Q: What are the two sequences?

A: The target is a DUF5659 domain-containing protein from Hymenobacter sp. PAMC 26628: MGFTQSATALEAATIFSSFNINNILVQYTDDDSVMFEFLQAGTYFLLEVFGDGDIAYLRRQGREEPVAYDIRREDLYTTIESMYAAIVGSNVQQ

The starting binder is a nanobody, numbered sequentially along its chain: QVQLVETGGGLVQAGGSLRLSCAASGSTSKILIFGWFRQAPGKEREFVATIVYRVDETYYADSVKGRFTISRDNGKNMVYLQMHSLKPEDTAIYYCAALKYTSGRKPLEFDYWGQGTQVTVSS

Co-folded model of the target and the binder:
């Protein structure tokens, strides 16, 4: 049996696929959550969609303290877009 | 709802090593970050190290970088702080803390704290 995938997790996966983000890792947990994570240019990103549809976003950038946020489903696209913009900004400097 | 218990503190000579352990129990689902903090007498509590709960993504205060290592036990709610090259200024009560998802809060905060374990480094 596969895992139960929430509509929110499927939406997040769809949004991630619309961006050209390399090295994204998708993981499934025993708690029915789906984690989308990647590390780029010294910045670690995690978006976790819990089984009940709650969404956490975590970022650790350089020497800054890691920060985590509760985000709403309606903010999912802009949140993922901001992850992509941070990646593109780093790569442009090279 | 989350209980955190630290162990492994004690007295050690400068240059020595200690390993602290933190056991988490209770409602541990949706914990995102575990952290170690410390507080010396007469000083404010300060950040030491964090680890993202389900992966080994870590972050350290500059004062401990290269000397301390935070880690977790696979499949368990155990977090460790391995301390090497200890200095008298590392003397403090060390606290384990957890940042758990809470709806309607932005940014999320460390809301769960243990009672602490004393580390004393003599010269």
């Amino acid at each position: 049996m596969g895992f139960t995938q929430s509509a929110t997790a499927l939406e997040a996966a769809t949004i991630f696929s619309s961006f050209n983000i390399n090295n994204i890792l998708v993981q499934y947990t025993d708690d029915d959550s789906v984690m989308f994570e990647f590390l780029q240019a010294g910045t670690y990103f995690l978006l976790e969609v819990f089984g009940d549809g709650d969404i956490a976003y975590l970022r650790r950038q350089g020497r800054e303290e890691p920060v985590a946020y509760d985000i709403r489903r309606e903010d999912l696209y802009t949140t993922i877009e901001s992850m992509y913009a941070a990646i593109v900004g780093s790569n442009v400097q090279q | 709802q989350v209980q955190l218990v630290e162990t492994g503190g004690g007295l050690v000579q400068a240059g020595g090593s200690l390993r602290l352990s933190c056991a988490a129990s209770g409602s541990t689902s949706k914990i995102l970050i575990f952290g170690w903090f410390r507080q010396a007498p007469g000083k404010e509590r300060e950040f030491v190290a964090t680890i993202v709960y389900r992966v080994d993504e870590t972050y350290y205060a500059d004062s401990v970088k290269g000397r301390f290592t935070i880690s977790r036990d696979n499949g368990k709610n155990m977090v460790y702080l391995q301390m090497h090259s200890l200095k008298p200024e590392d003397t403090a009560i060390y606290y384990c803390a957890a940042l758990k998802y809470t709806s309607g809060r932005k940014p999320l905060e460390f809301d769960y704290w243990g009672q602490g374990t004393q580390v004393t480094v003599s010269s």

Q: Where does the nanobody sit?

A: It covers a face of target strands and adjoining loops, where hydrophobic residues such as Y44, F50, A56 and L58 lie near the acidic D31, D52, D54 and D70 and the basic R60 and R63. All three CDR loops make contact. The structures and binding effects discussed here are model predictions, so experiments might show something different.

Q: The starting design is the first reference. What does T58->G/Y101->N/P107->L do to it?

A: The modelled interaction gets much weaker, and no reliable pose emerges. In the reference, CDR2's T58 grazes target R60, while in CDR3, Y101 lies against target F50, D54, I55 and D70 and P107 rests on target Y69. Losing an aromatic ring and changing backbone flexibility could both matter, but the mutations cannot be separated.

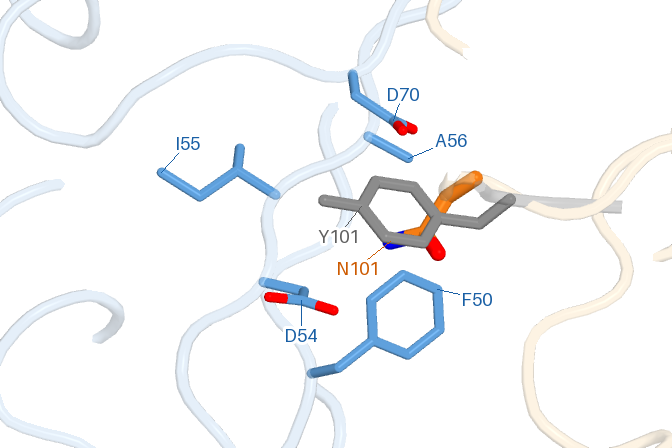
Y101->N near target F50, D54, I55, A56 and D70, with the old side chain gray, the new one orange and target residues blue. Throughout, dashed lines are the polar contacts of just the one model drawn; the text goes by what most predictions agree on, which may be fewer bonds.

Q: What about V55->T/Y101->G/K106->R?

A: This is expected to reduce affinity sharply. T55 in CDR2 settles against target Y44, but G101 has no side chain to replace the tyrosine's packing or its hydrogen bond to target D70. In CDR3, R106 only brushes the target Y69 that lysine lay against. Binder T102 picks up hydrogen bonds to target D70, evidently without making up the loss. The missing ring is a plausible cause, though it is not isolated.

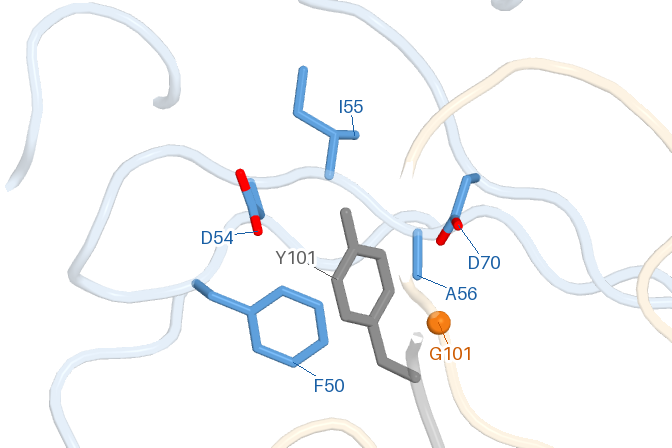
Y101->G with target F50, D54, I55, A56 and D70.

Q: And V55->Y alone?

A: The modelled interaction gets weaker. Valine only skims target Q27, E37 and Y44, whereas tyrosine presses against L25, E37 and Y44. Meanwhile binder Y59 loses its packing on target R63 and E64 and its hydrogen bond to the R63 backbone. The added bulk may shift CDR2 at the expense of better contacts.

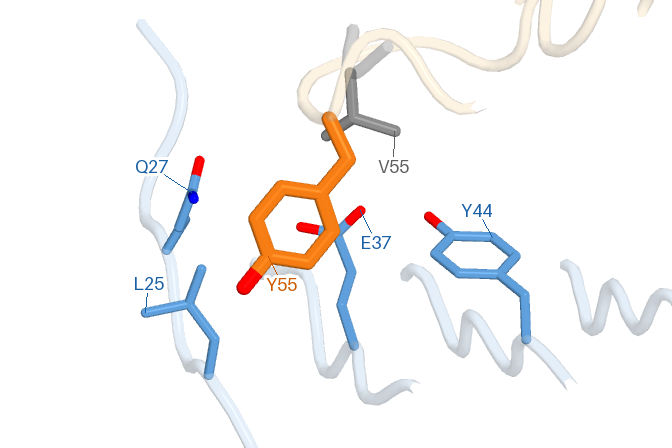
V55->Y with target L25, Q27, E37 and Y44.

Q: How does E57->W fare, also in CDR2?

A: It is expected to reduce affinity. The glutamate rests on target Y44 and forms a salt bridge with target R60. Tryptophan spreads across target Y44 to L46, L58 to R60, and P66, but cannot pair charges. Binder Y59 also loses its hold on target R60 and the R63 backbone, and binder I33 leaves target P66. Broader coverage apparently does not repay those losses.

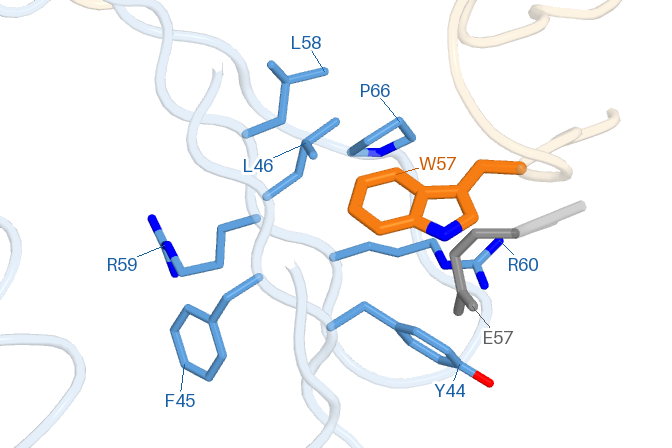
E57->W with target Y44, F45, L46, L58, R59, R60 and P66.

Q: What happens with L32->F in CDR1?

A: Predicted binding weakens. Leucine sits on target A56, and phenylalanine reaches further, to L46, E48, L58 and A68. Binder T58 and Y59 gain hydrogen bonds, while binder I33 comes off target P66 and binder V52 trades target L58 for L46. The ring may disturb its neighbours' fit, but the contacts give no clear explanation.

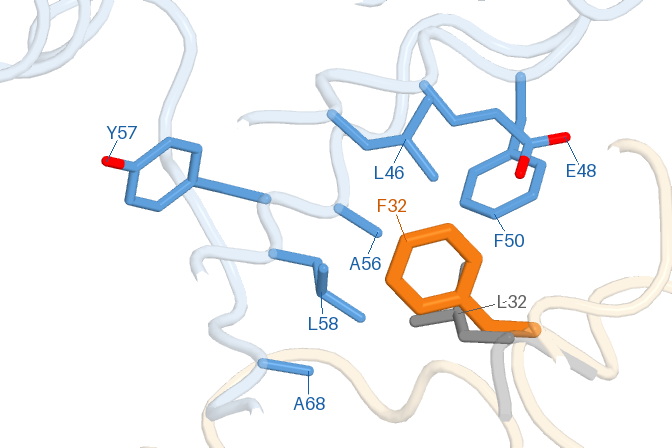
L32->F with target L46, E48, F50, A56, Y57, L58 and A68.

Q: What does K106->S do in CDR3?

A: The modelled interaction gets stronger, and this design becomes the reference. Lysine lay against target Y69, whereas serine hydrogen-bonds to the backbone of target D70. Binder Y101 now reaches target A56 as well. A short polar side chain probably lets the loop fit more snugly along this strand.

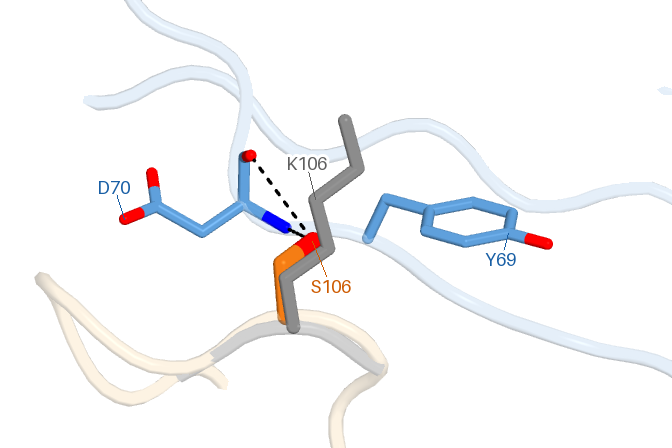
K106->S with target Y69 and D70.

Q: With S106 in place, what about R54->Y in CDR2?

A: Predicted affinity is essentially unchanged, so the reference stays. Arginine lies on target T29 and M35 and forms salt bridges with target D31 and E48. Tyrosine keeps that packing and hydrogen-bonds to D31, which suggests that a neutral side chain can do the job without the charge.

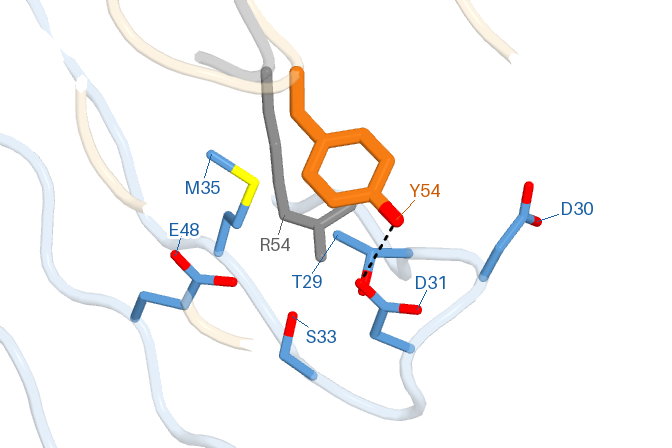
R54->Y with target T29, D30, D31, S33, M35 and E48.

Q: What follows from Y101->S?

A: The mutation is expected to reduce affinity. Serine still touches target F50 and hydrogen-bonds to target D70, but gives up the packing on D54, I55, A56 and D70. Binder T102 and S103 add hydrogen bonds, and binder D62 loses its salt bridge to target R63. Polar contacts seem a poor substitute for filling this space.

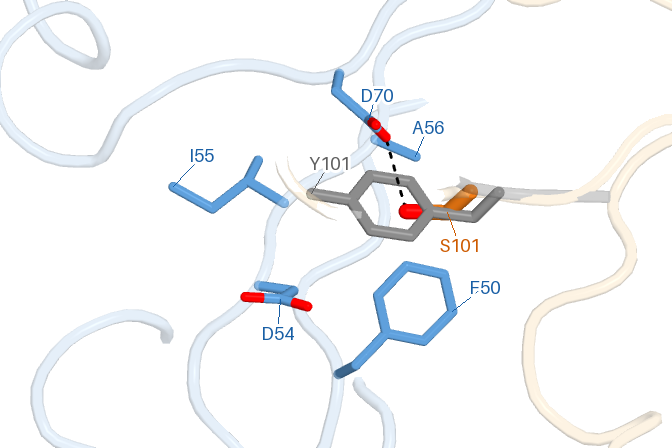
Y101->S with target F50, D54, I55, A56 and D70.

Q: And Y101->A?

A: Here the modelled interaction gets far weaker. Alanine retains only the contact with target F50. Despite new backbone hydrogen bonds elsewhere, binder S106 loses its bond to target D70, binder Y59 leaves target P66, and binder D62 parts from target R63. With neither bulk nor a hydroxyl at this position, the wider interface appears to shift.

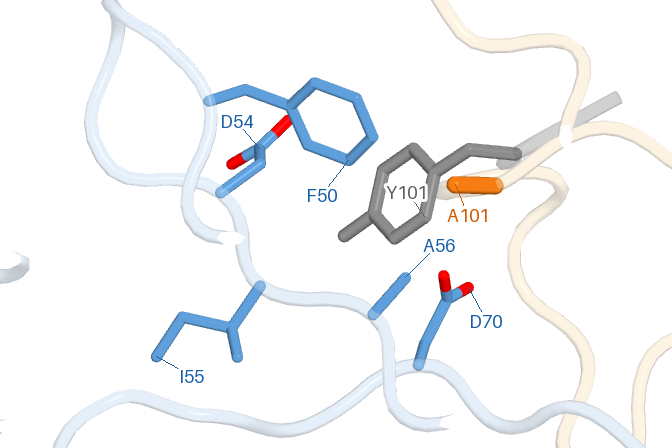
Y101->A with target F50, D54, I55, A56 and D70.

Q: How does K30->Y/G104->Y/S106->P turn out?

A: A large drop in affinity is predicted, with no dependable placement of the binder. In the reference, CDR1's K30 lies on target F50 and pairs with target D52 and D54, while binder G104 and S106 hydrogen-bond to target D70. The mutations remove a well-matched charge and a hydroxyl and restrict the CDR3 backbone. Any of these could contribute.

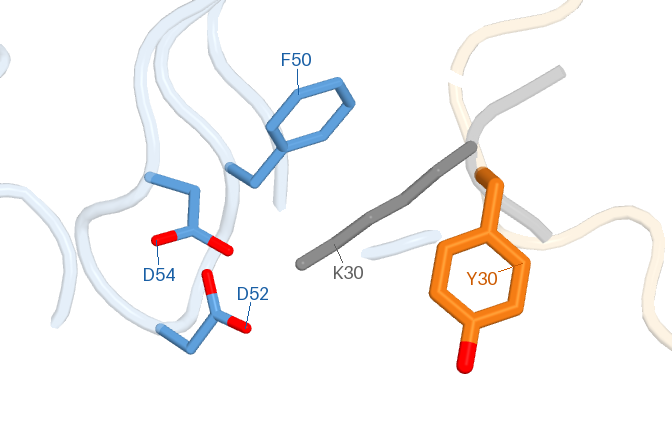
K30->Y, laid onto the reference pose, with target F50, D52 and D54.

Q: What about V55->A?

A: This is expected to enhance affinity, and it is carried into the reference. Valine in the current reference leans on target E37, while alanine only lightly touches M35, E37 and Y44. Binder V52 now packs against target Y44, and binder K76 forms a salt bridge with target D30. Trimming the side chain may let its neighbours settle closer, consistent with the result for tyrosine.

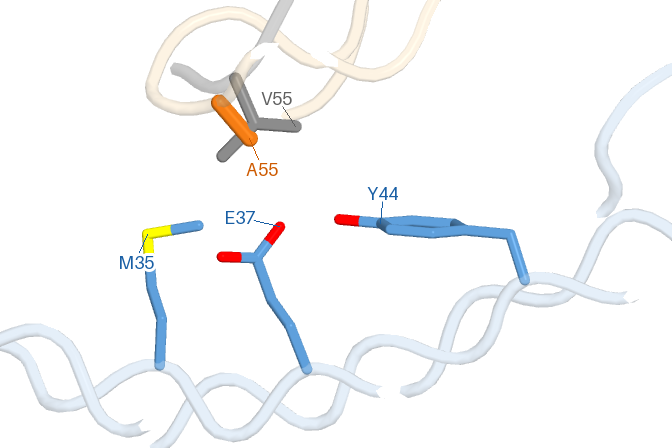
V55->A with target M35, E37 and Y44.

Q: On that S106 and A55 background, what does L99->T do?

A: The modelled interaction gets much weaker, and the pose becomes uncertain. This CDR3 leucine rests on target A68. Threonine is shorter, more polar and branched near the backbone, so it may fail to support the loop. That modest contact alone does not explain so large an effect.

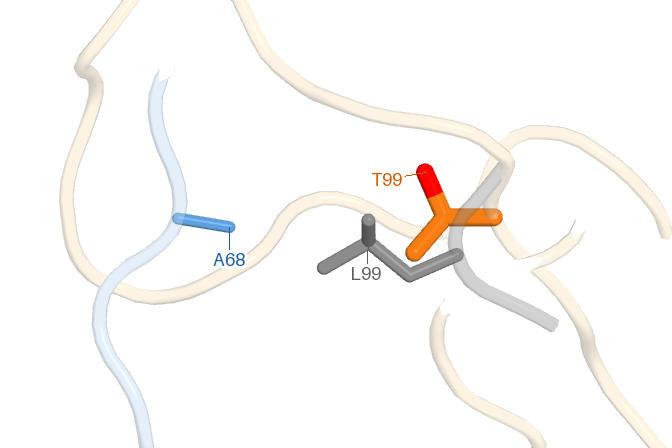
L99->T with target A68.

Q: And A55->D?

A: Predicted binding stays about level, and alanine is kept. Aspartate packs against target Y44 and hydrogen-bonds to it, but brings a negative charge close to target E37. Binder L32 and R54 gain contacts, while binder V52 leaves target Y44 and the salt bridges from binder D62 and K76 disappear. Gains and losses seem to cancel.

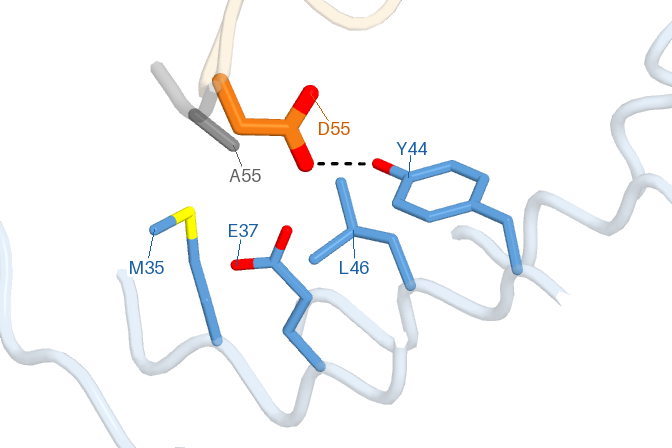
A55->D with target M35, E37, Y44 and L46.

Q: What is the effect of T50->V in CDR2?

A: It is expected to reduce affinity. Threonine only grazes target P66, and the similarly shaped valine packs against it. The contacts do not account for the decline, though the hydroxyl might have a role within the nanobody.

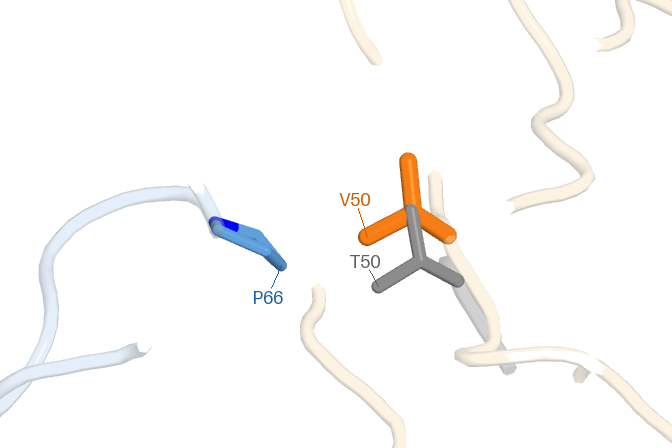
T50->V with target P66.

Q: What about L32->F/Y59->L/Y101->R?

A: The modelled interaction weakens greatly, leaving no trustworthy pose. In the reference, binder L32 sits on target A56, binder Y59 lines the target stretch from R60 to P66, and binder Y101 covers the patch around target F50. Leucine cannot make Y59's hydrogen bond, and arginine puts a charge on a partly hydrophobic surface. L32->F was unfavorable alone, but each mutation's share here is unknown.

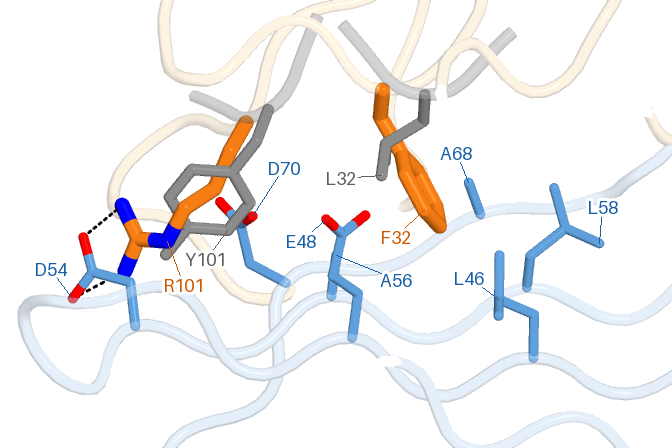
Y101->R and L32->F with target L46, E48, D54, A56, L58, A68 and D70.

Q: How does G104->P fare?

A: Predicted affinity falls. This CDR3 glycine hydrogen-bonds to target D70 through its backbone, while proline, which lacks an amide hydrogen, makes only glancing contact. The backbone of binder R105 bonds to D70 instead, and binder K76 loses its salt bridge to target D30. The loop probably has to adopt a less suitable shape.

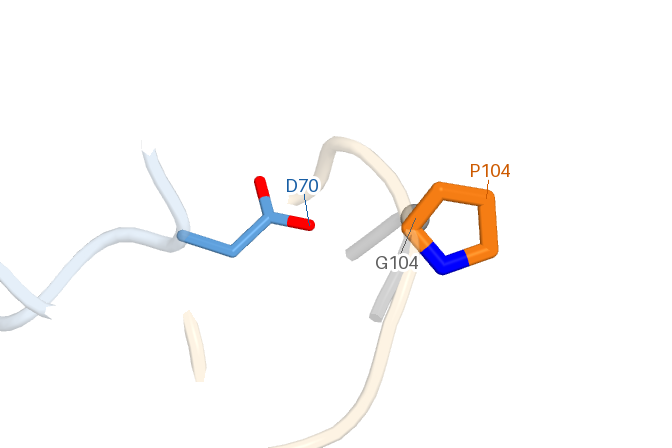
G104->P with target D70.

Q: What does I33->L/Y53->R/R54->Y do?

A: The modelled interaction gets stronger, making this the new reference. In CDR1, L33 keeps isoleucine's contact with target L58 and adds P66. In CDR2, R53 forms a salt bridge with target D31, where tyrosine had no lasting contact. Y54 gives up arginine's salt bridges but packs on target T29, D31 and M35, hydrogen-bonding to D31 and, through its backbone, to Q27. The backbone of binder K30 also bonds to target D31.

Moving the positive charge along by a residue may let ring and charge both engage this patch. R54->Y alone made little difference earlier, and the other mutations are not isolated, so the credit belongs to the combination.

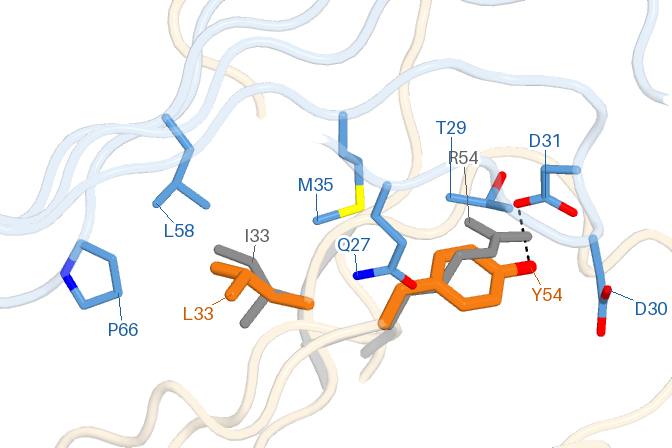
R54->Y and I33->L with target Q27, T29, D30, D31, M35, L58 and P66.

Q: And Y101->M on that reference?

A: Expected affinity hardly changes, and tyrosine stays. Methionine covers the same target residues, F50, D54, I55, A56 and D70, without the hydrogen bond to D70. Binder K30 gains packing on target D54, and binder Y54 loses its hydrogen bond to target D31. Together with serine and alanine, this suggests that filling the patch matters more than having a ring or a hydroxyl.

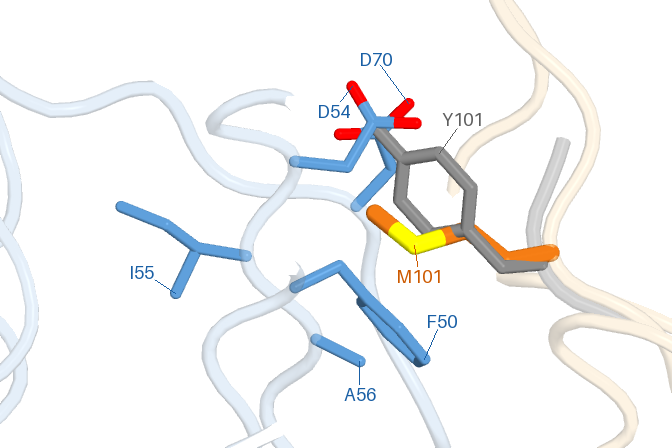
Y101->M with target F50, D54, I55, A56 and D70.

Q: Which design comes out best overall?

A: The one carrying I33->L/Y53->R/R54->Y/V55->A/K106->S. Its modelled interaction is much stronger than that of the start, and its interface is predicted with confidence.

Its sequence is: QVQLVETGGGLVQAGGSLRLSCAASGSTSKILLFGWFRQAPGKEREFVATIVRYADETYYADSVKGRFTISRDNGKNMVYLQMHSLKPEDTAIYYCAALKYTSGRSPLEFDYWGQGTQVTVSS

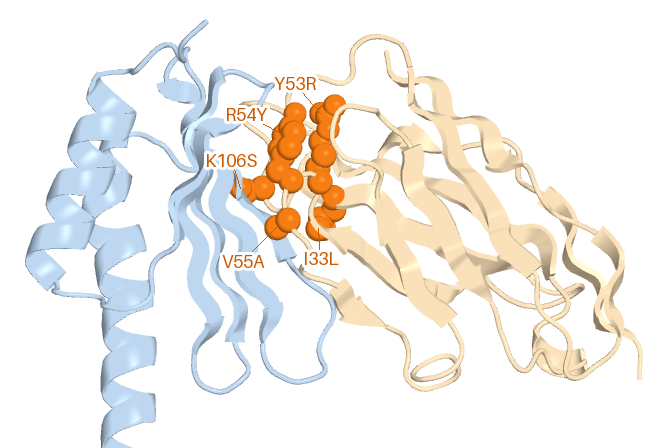
The whole final complex, with the target pale blue, the binder pale orange and side chains that differ from the start as orange spheres.

Q: What does this target want from a binder?

A: In CDR3, the predictions favor a large, uncharged side chain at 101, tyrosine or methionine, over the target's F50 patch. They also favor leucine at 99, and glycine at 104 and serine at 106 for hydrogen bonds to target D70. Binder P107 and L108 line the target's A68 and Y69 throughout the best design's strand contact, though neither is tested alone.

In CDR1 and CDR2, the favored design matches charges: binder K30 with target D52 and D54, binder R53 with target D31, and binder E57 with target R60. Leucines at 32 and 33 cover the hydrophobic strand face, binder Y54 lies over target T29 and M35, and binder Y59 follows the target's R63 to P66 loop. Position 55 does best with a short side chain, alanine or aspartate.

The predictions argue against small residues at 101, bulky aromatics at 32, 55 or 57, valine at 50, threonine at 99 and proline at 104. Touching more of this target is not enough, particularly when it costs a neighbour its contacts.